The target is a DUF192 domain-containing protein from Alphaproteobacteria. Its binding site combines a helix bearing acidic residues with loops rich in arginine and aromatic side chains.

Target sequence: MLSVVGGLLLAVSTPQPLQAQGAPKFPTDSLTIVAAPDERHTFTVEVARTEDQRAWGLMYRRELARDHGMLFVYPRVRRVAMWMKNTFISLDMLFIGPDGRIRRIHRDAEPESRASIRSGKPVKAVLEVRAGTAARLGLEPGDRVRHPVFGGGG

Starting sequence of the 85-residue minibinder: NETLEKLKKVAKKHGFGLILFNPEGEPYETFKEDEDEDEDEDEDEDELMRAFEQVKDLLQELEEQGYDVEAGTGPAFRVRKRENQ

Computed backbone of the complex, before any changes:
Amino acid sequence: MLSVVGGLLLAVSTPQPLQAQGAPKFPTDSLTIVAAPDERHTFTVEVARTEDQRAWGLMYRRELARDHGMLFVYPRVRRVAMWMKNTFISLDMLFIGPDGRIRRIHRDAEPESRASIRSGKPVKAVLEVRAGTAARLGLEPGDRVRHPVFGGGG
Amino acid sequence: NETLEKLKKVAKKHGFGLILFNPEGEPYETFKEDEDEDEDEDEDEDELMRAFEQVKDLLQELEEQGYDVEAGTGPAFRVRKRENQ
Repeated sequence: MLSVVGGLLLAVSTPQPLQAQGAPKFPTDSLTIVAAPDERHTFTVEVARTEDQRAWGLMYRRELARDHGMLFVYPRVRRVAMWMKNTFISLDMLFIGPDGRIRRIHRDAEPESRASIRSGKPVKAVLEVRAGTAARLGLEPGDRVRHPVFGGGG
Repeated sequence: NETLEKLKKVAKKHGFGLILFNPEGEPYETFKEDEDEDEDEDEDEDELMRAFEQVKDLLQELEEQGYDVEAGTGPAFRVRKRENQ
């Protein structure tokens, strides 16, 4: 096993185990969840847009701050399924349509479970946040999530 | 590998993302999720979900054959044969 050489950019292609190369890089952004009756909650999210980023997701994370999450953005609106393979923290999953409205909420997803968690409806994105967030903020289907991926038709 | 070929076929048919890695961790084949909207609106939900469950079964088989499967979302999956002992 070779340690990562700290800070040096190496042009040499060195084979590494998939897990040792770690997660792909995720750009960060801000989004707002609007809960009834007009409570706005700002989250810092990592954005997963590529196949590699979406496939990795929050795998292996040991913690997630209560105002942080990951926004999975799909190339087209369709039904999706999620699972918790290699995912150690419990999560709430918000299944969001292209209009930014939450179409389904799955609460308290079981760590490491291989069970399918289905969107049930076509979605543009899935927002994963710390388990208990939906209950704490009183989120319901129909509540709005504001982010540029939902504005302007997408 | 027959299981891997079945996985590729299902992923291609249903527009699932799939990235295959060699044991050195380098991607060598990528199947992108549907972006071009060739057949998106008429796909039966039940058929799509059955395909997703089939993918999960095939991924389980690959893990039993010594592959790493690192996938937390559908419809995109990462698959690599483990560098093993």

Every structure and binding outcome described here is computed rather than measured.

In the starting model, the binder's second helix lies against target Arg79, Trp83, Ser116 and Arg118. The binder loop from Glu70 to Pro75 touches both target Ala55 and the stretch around Trp83, while a long acidic loop faces target Arg76 and Arg78. Each trial mutates the binder and is compared with the parent sequence, the best design up to that point.

Trial 1. Is binding to the target diminished in the Glu70Ala + Phe77Gln variant?

Prediction: Yes, it is diminished. In the parent sequence, Glu70 rests against target Trp56 and Met59, and Phe77, in the fourth strand, only grazes target Ala55. The variant cannot be placed reliably on the target. Lost packing or a less stable strand could be responsible, but the two mutations cannot be judged separately. Neither is kept.

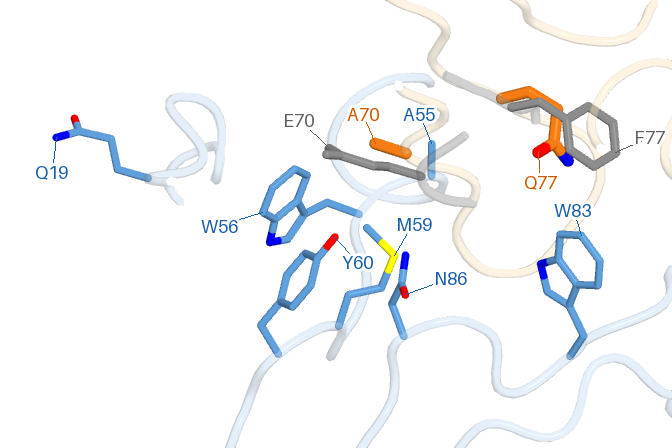
Glu70Ala + Phe77Gln near target Ala55, Trp56 and Met59, with old side chains gray, new ones orange and target residues blue. In every panel, a dashed line is a polar contact in that particular model; a bond that most other predictions lack is treated as absent in the text.

Trial 2. Is Ala71Leu a favourable change for binding the target?

Prediction: No, it is unfavourable, and it is dropped. Binder Ala71 sits against target Trp83 and forms a backbone hydrogen bond with it. With leucine, no dependable binding arrangement emerges, suggesting that this loop position has little room for a larger side chain.

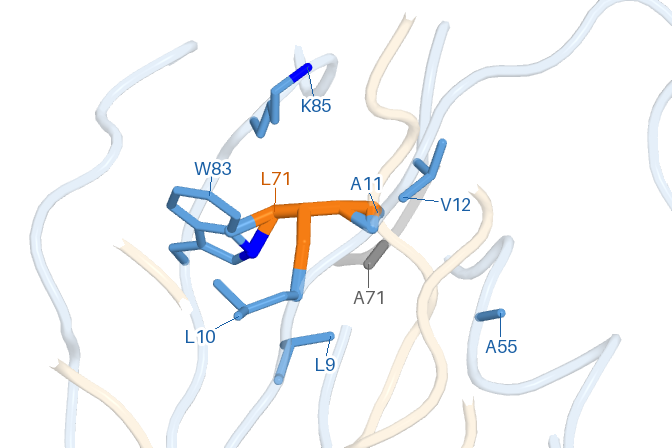
Ala71Leu with target Ala55, Trp83 and Lys85.

Trial 3. Does Leu59Val + Glu70Met strengthen or weaken the complex?

Prediction: It does neither, so the parent sequence stays. In the binder's second helix, Val59 reaches target Trp83 as leucine did. Met70 keeps the contact with target Met59 but not Trp56, and binder Val69 stops leaning on target Lys85. Glu70's negative charge therefore seems dispensable, at least in this pairing.

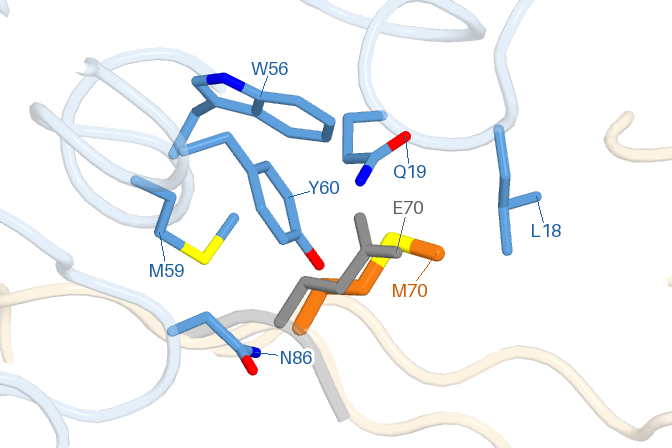
Glu70Met with target Trp56, Met59 and Tyr60.

Trial 4. Does Glu45Arg + Leu59Phe disrupt the binder's association with the target?

Prediction: Yes, severely, and both mutations are discarded. These helix positions originally supply a salt bridge to target Arg79 and packing against target Trp83, respectively; the variant's placement is uncertain. Arg45 may repel the target's arginine, and Phe59 may crowd its tryptophan, but neither effect is isolated.

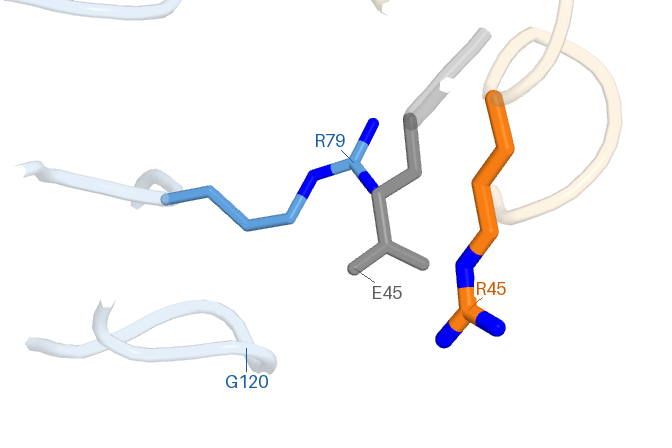
Glu45Arg with target Arg79 and Gly120.

Trial 5. Is binding diminished in the Ala71Ile variant?

Prediction: Yes, it is diminished, and alanine stays. The model no longer settles on a complex, so alanine's contacts with target Trp83 have no clear replacement. Isoleucine, like leucine, is large and hydrophobic, which supports the idea that bulk fits poorly here.

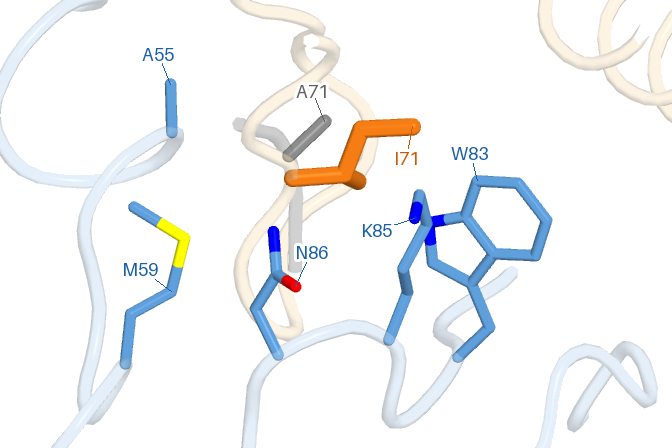
Ala71Ile with target Ala55, Met59 and Trp83.

Trial 6. Would Ala71Ser be favourable for binding?

Prediction: Yes, it is favourable, and it joins the parent sequence. Ser71 retains the backbone hydrogen bond to target Trp83 but gives up alanine's packing against it. A small polar side chain may suit this loop, though the contacts alone do not explain the gain.

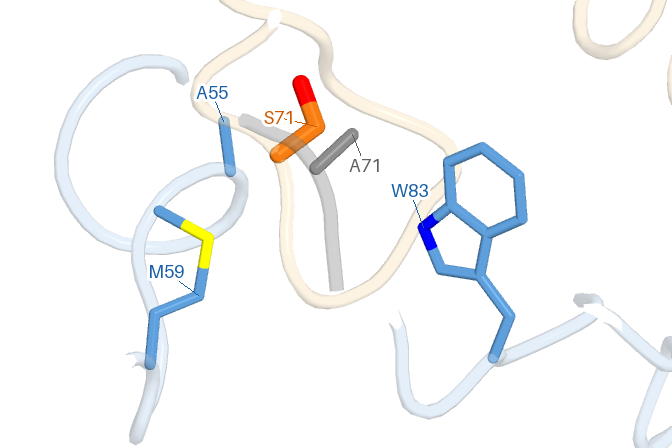
Ala71Ser with target Ala55, Met59 and Trp83.

Trial 7. Does Asp36Asn make the complex stronger or weaker?

Prediction: Neither, and it is not carried forward. In the binder's acidic loop, aspartate and asparagine both merely brush target Arg76. A charge so loosely engaged probably contributes little.

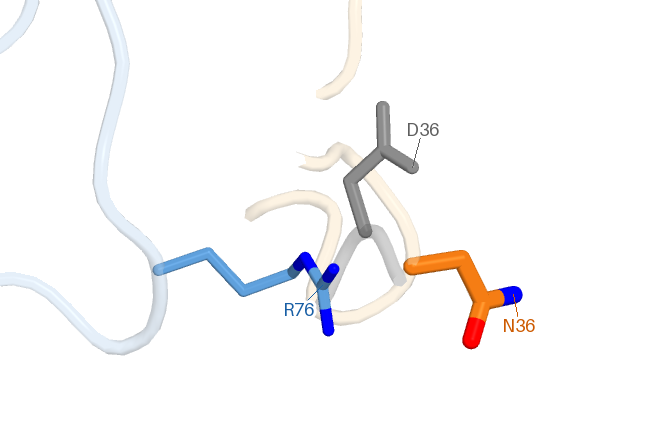
Asp36Asn with target Arg76.

Trial 8. Does Ala76Arg disrupt association with the target?

Prediction: Yes, association is greatly disrupted, so alanine remains. Ala76, in the binder's fourth strand, nestles against target Glu51 and Ala55, whereas the arginine variant has no trustworthy placement. A positive charge might look attractive beside this acidic helix, but the long side chain probably does not fit.

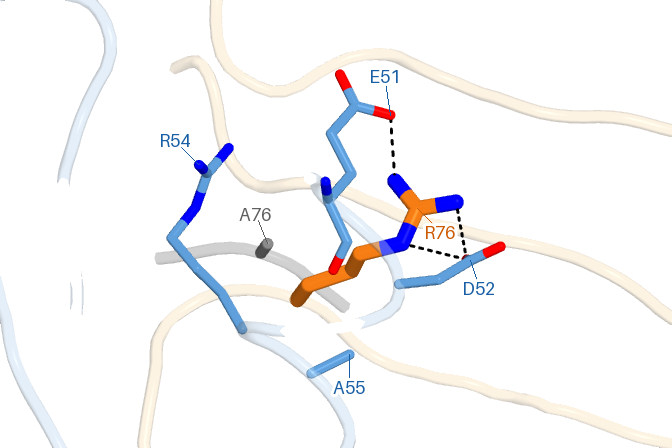
Ala76Arg with target Glu51, Asp52, Arg54 and Ala55.

Trial 9. Is binding reduced in the Phe77Val variant?

Prediction: Yes, it is reduced, and the mutation is dropped. Binder Phe77 has only a glancing contact with target Ala55, yet valine leaves the complex poorly defined. That contact hardly explains the loss; the ring may instead support the binder's own structure.

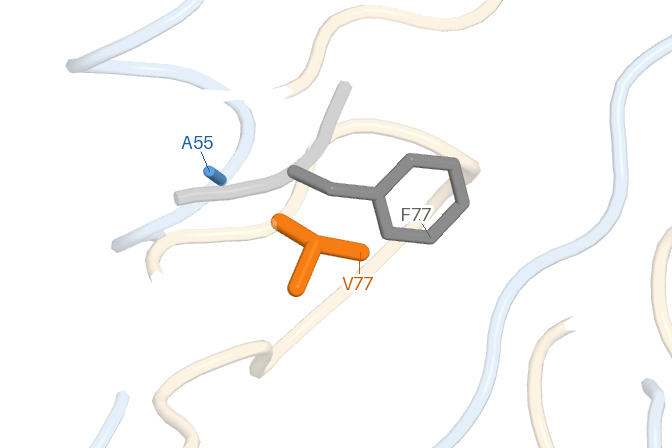
Phe77Val with target Ala55.

Trial 10. Is Glu39Asp a favourable change?

Prediction: It is neutral, and the parent sequence is unchanged. In the acidic loop, Glu39 touches target Val77 and forms a salt bridge with target Arg103. The shorter aspartate holds no lasting contact. Possibly in compensation, binder Glu43 gains a salt bridge to target Arg76, and binder Val69 a backbone hydrogen bond to target Asn86.

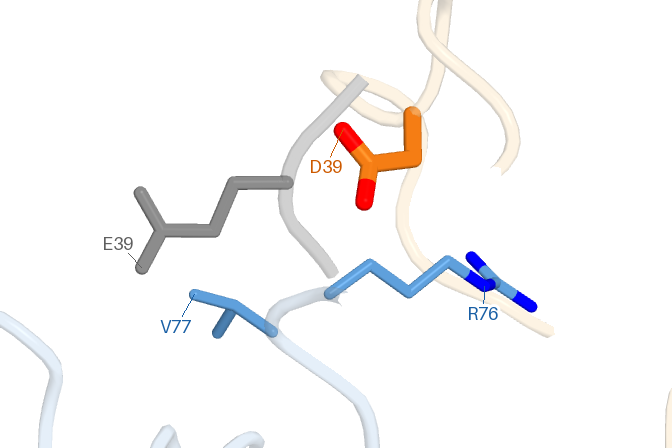
Glu39Asp with target Arg76 and Val77, the old binder superimposed on the new pose.

Trial 11. Does Met49Gln + Gly74Ile strengthen or weaken the complex?

Prediction: It weakens the complex, and neither mutation is kept. Met49, in the binder's second helix, lies against target Ala81 and Arg118, while Gly74 skims target Tyr74 and Ala81 through Trp83. The new contacts are too uncertain to read. Either the more polar glutamine or the replacement of a compact, flexible glycine could account for the loss.

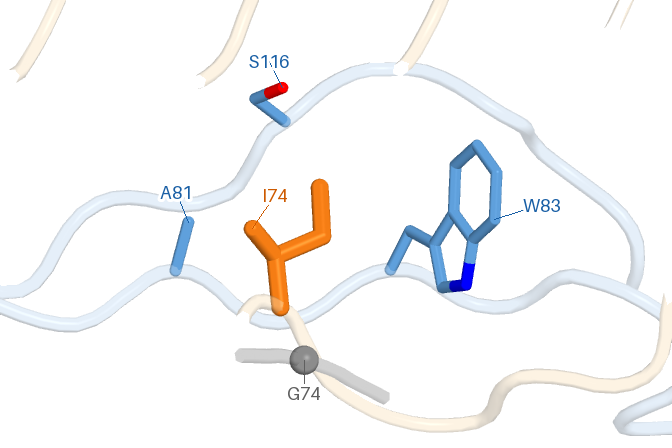
Gly74Ile with target Ala81, Trp83 and Ser116.

Trial 12. Does Phe31Leu disrupt the binder's association with the target?

Prediction: No, association is essentially unaffected, and phenylalanine stays. This position in the binder's second strand scarcely reaches target Glu51 with either side chain, consistent with a place at the edge of the interface.

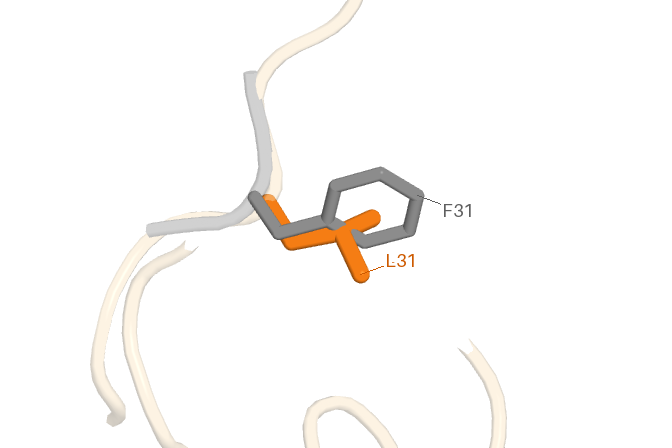
Phe31Leu, with no target residue near enough to be drawn.

Trial 13. Is binding diminished in the Glu70Asn + Gly74Asp variant?

Prediction: Yes, it is diminished, and the pair is discarded. Both original loop residues touch the target only lightly. Asn70 now meets target Met59 and hydrogen-bonds to Tyr60, while Asp74 meets target Arg54 and hydrogen-bonds to target Tyr74. Binder Pro75, however, loses its packing against target Val80. The new bonds may not repay the cost of straining the loop or partly burying a charge, though neither mutation can be singled out.

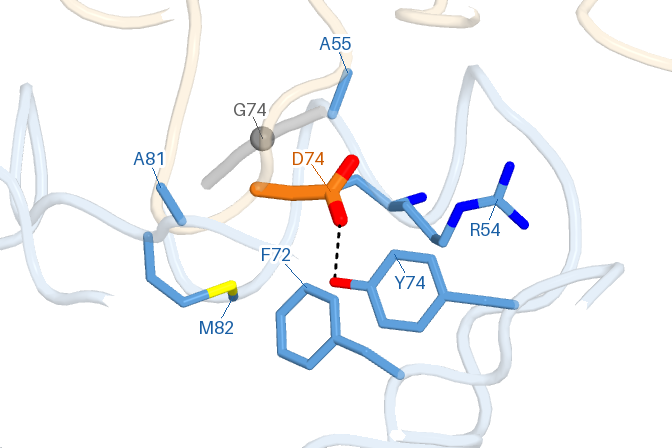
Gly74Asp with target Arg54, Phe72, Tyr74 and Met82.

Trial 14. Does Asp40Glu favour binding to the target?

Prediction: It neither helps nor harms, and is not retained. Binder Asp40 lies at the fringe of target Val77, Arg79 and Pro122, and glutamate finds no consistent partner. Again, the acidic loop appears to tolerate a conservative mutation. Elsewhere, binder Val69 gains a backbone hydrogen bond to target Asn86.

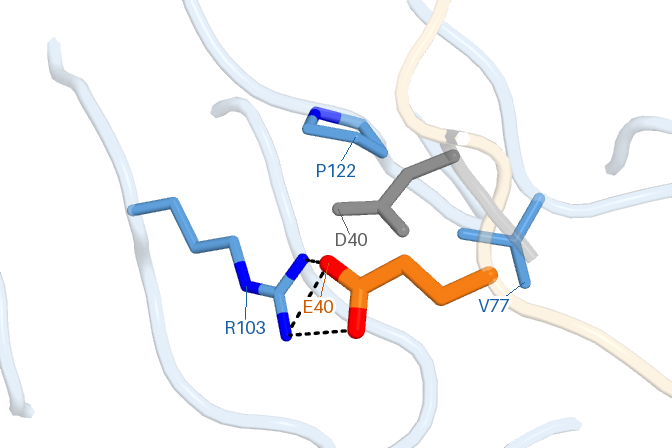
Asp40Glu with target Val77, Arg103 and Pro122, the old binder superimposed on the new pose.

Trial 15. Does Met49Ile strengthen or weaken the complex?

Prediction: It strengthens the complex greatly and joins Ala71Ser in the parent sequence. Ile49 keeps methionine's contact with target Arg118 but not Ala81. Nearby, binder Glu45 now touches target Gly120 and hydrogen-bonds to its backbone, and binder Asp46 forms a salt bridge with target Arg118. The binder also loses Val69's backbone hydrogen bond to target Lys85, Thr73's packing against target Phe72 and Pro75's against target Val80. The shorter, less flexible hydrophobic side chain may seat the helix better.

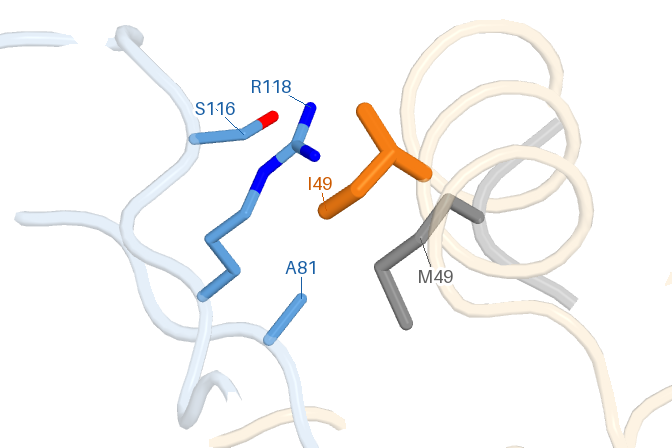
Met49Ile with target Ala81, Ser116 and Arg118.

Trial 16. Does Thr73Asn + Pro75Ile disrupt association with the target?

Prediction: No, association is promoted, and both mutations enter the parent sequence. Binder Thr73 touches target Trp83, Met84, Met93 and Glu128, hydrogen-bonding to Glu128 and, backbone to backbone, to Trp83. Asn73 instead rests against target Phe72 and Met82. Ile75 keeps proline's contact with target Tyr74 and also reaches target Arg78 and Val80.

The salt bridge from Asp46 to target Arg118 disappears, as do backbone hydrogen bonds from binder Ser71 and Gly72 to target Asn86 and Trp83, respectively. Broader nonpolar packing in a rearranged loop may outweigh these losses, but the gain belongs to the pair.

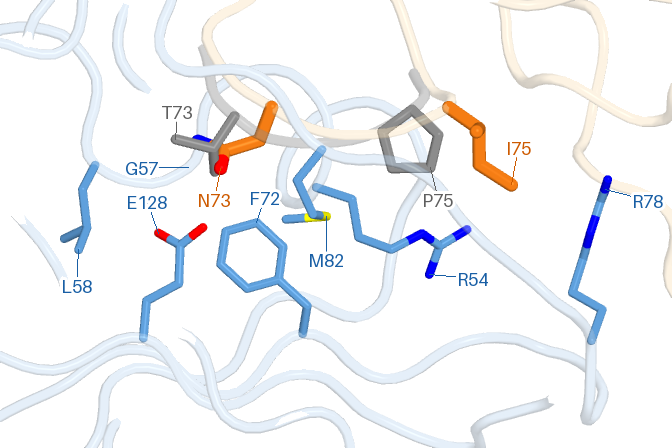
Thr73Asn + Pro75Ile with target Phe72, Arg78, Met82 and Glu128.

Trial 17. Is binding diminished in the Leu48Val variant?

Prediction: No, it is about the same, and leucine stays. In the binder's second helix, Leu48 contacts target Arg79 and Val80, while the shorter valine keeps only Arg79. New packing of binder Phe16 against target Arg78 and binder Glu33 against target Pro75 may offset the loss.

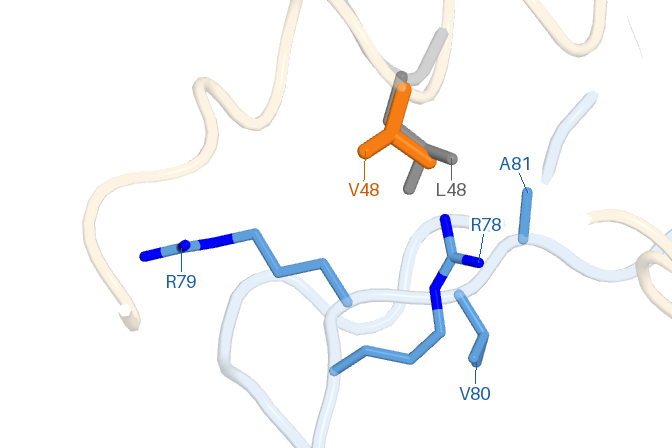
Leu48Val with target Arg78, Arg79, Val80 and Ala81.

The best design overall carries Met49Ile + Ala71Ser + Thr73Asn + Pro75Ile. It is predicted to bind far better than the starting design, and its interface is modelled with confidence.

Final sequence: NETLEKLKKVAKKHGFGLILFNPEGEPYETFKEDEDEDEDEDEDEDELIRAFEQVKDLLQELEEQGYDVESGNGIAFRVRKRENQ

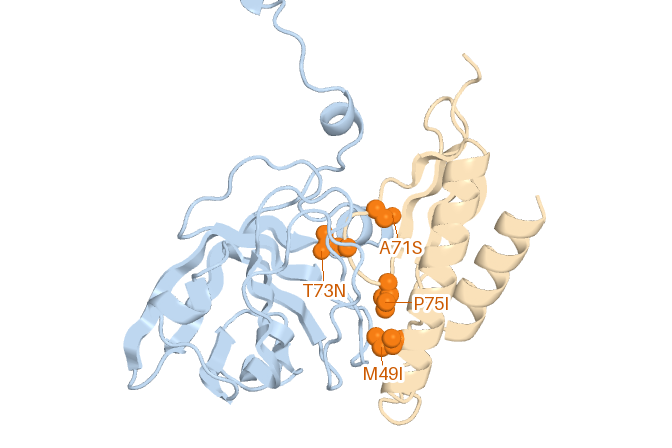
The whole final complex, with the target pale blue, the binder pale orange and side chains that differ from the start as orange spheres.

Against this target, the predictions favour a binder helix that combines hydrophobic packing with polar anchors. Isoleucine at 49, against target Arg118, gives the largest predicted gain. Binder Leu48, Phe52 and Leu59 cover the target stretch from Arg79 to Trp83, with valine apparently tolerated at 48 and 59. Binder Glu45 pairs with target Arg118, and Glu63 with target Lys85 and Arg114, while binder Glu53 and Lys56 hydrogen-bond to target Ser116. At the target's helix, binder Glu33 and Arg78 form salt bridges with Arg54 and Asp52, respectively. Most of these polar contacts are untested by mutation.

In the binder loop and the strand that follows, the predictions favour a small serine at 71, asparagine at 73 together with isoleucine at 75, a compact alanine at 76, and phenylalanine at 77, which meets target Trp83 in the final model. They disfavour bulky hydrophobic residues at 71, arginine at 76 and valine at 77. Replacing Gly74, reversing the charge at 45 and enlarging Leu59 also look risky, although that evidence comes only from paired mutations. Conservative mutations at binder positions 31, 36, 39 and 40 make little predicted difference.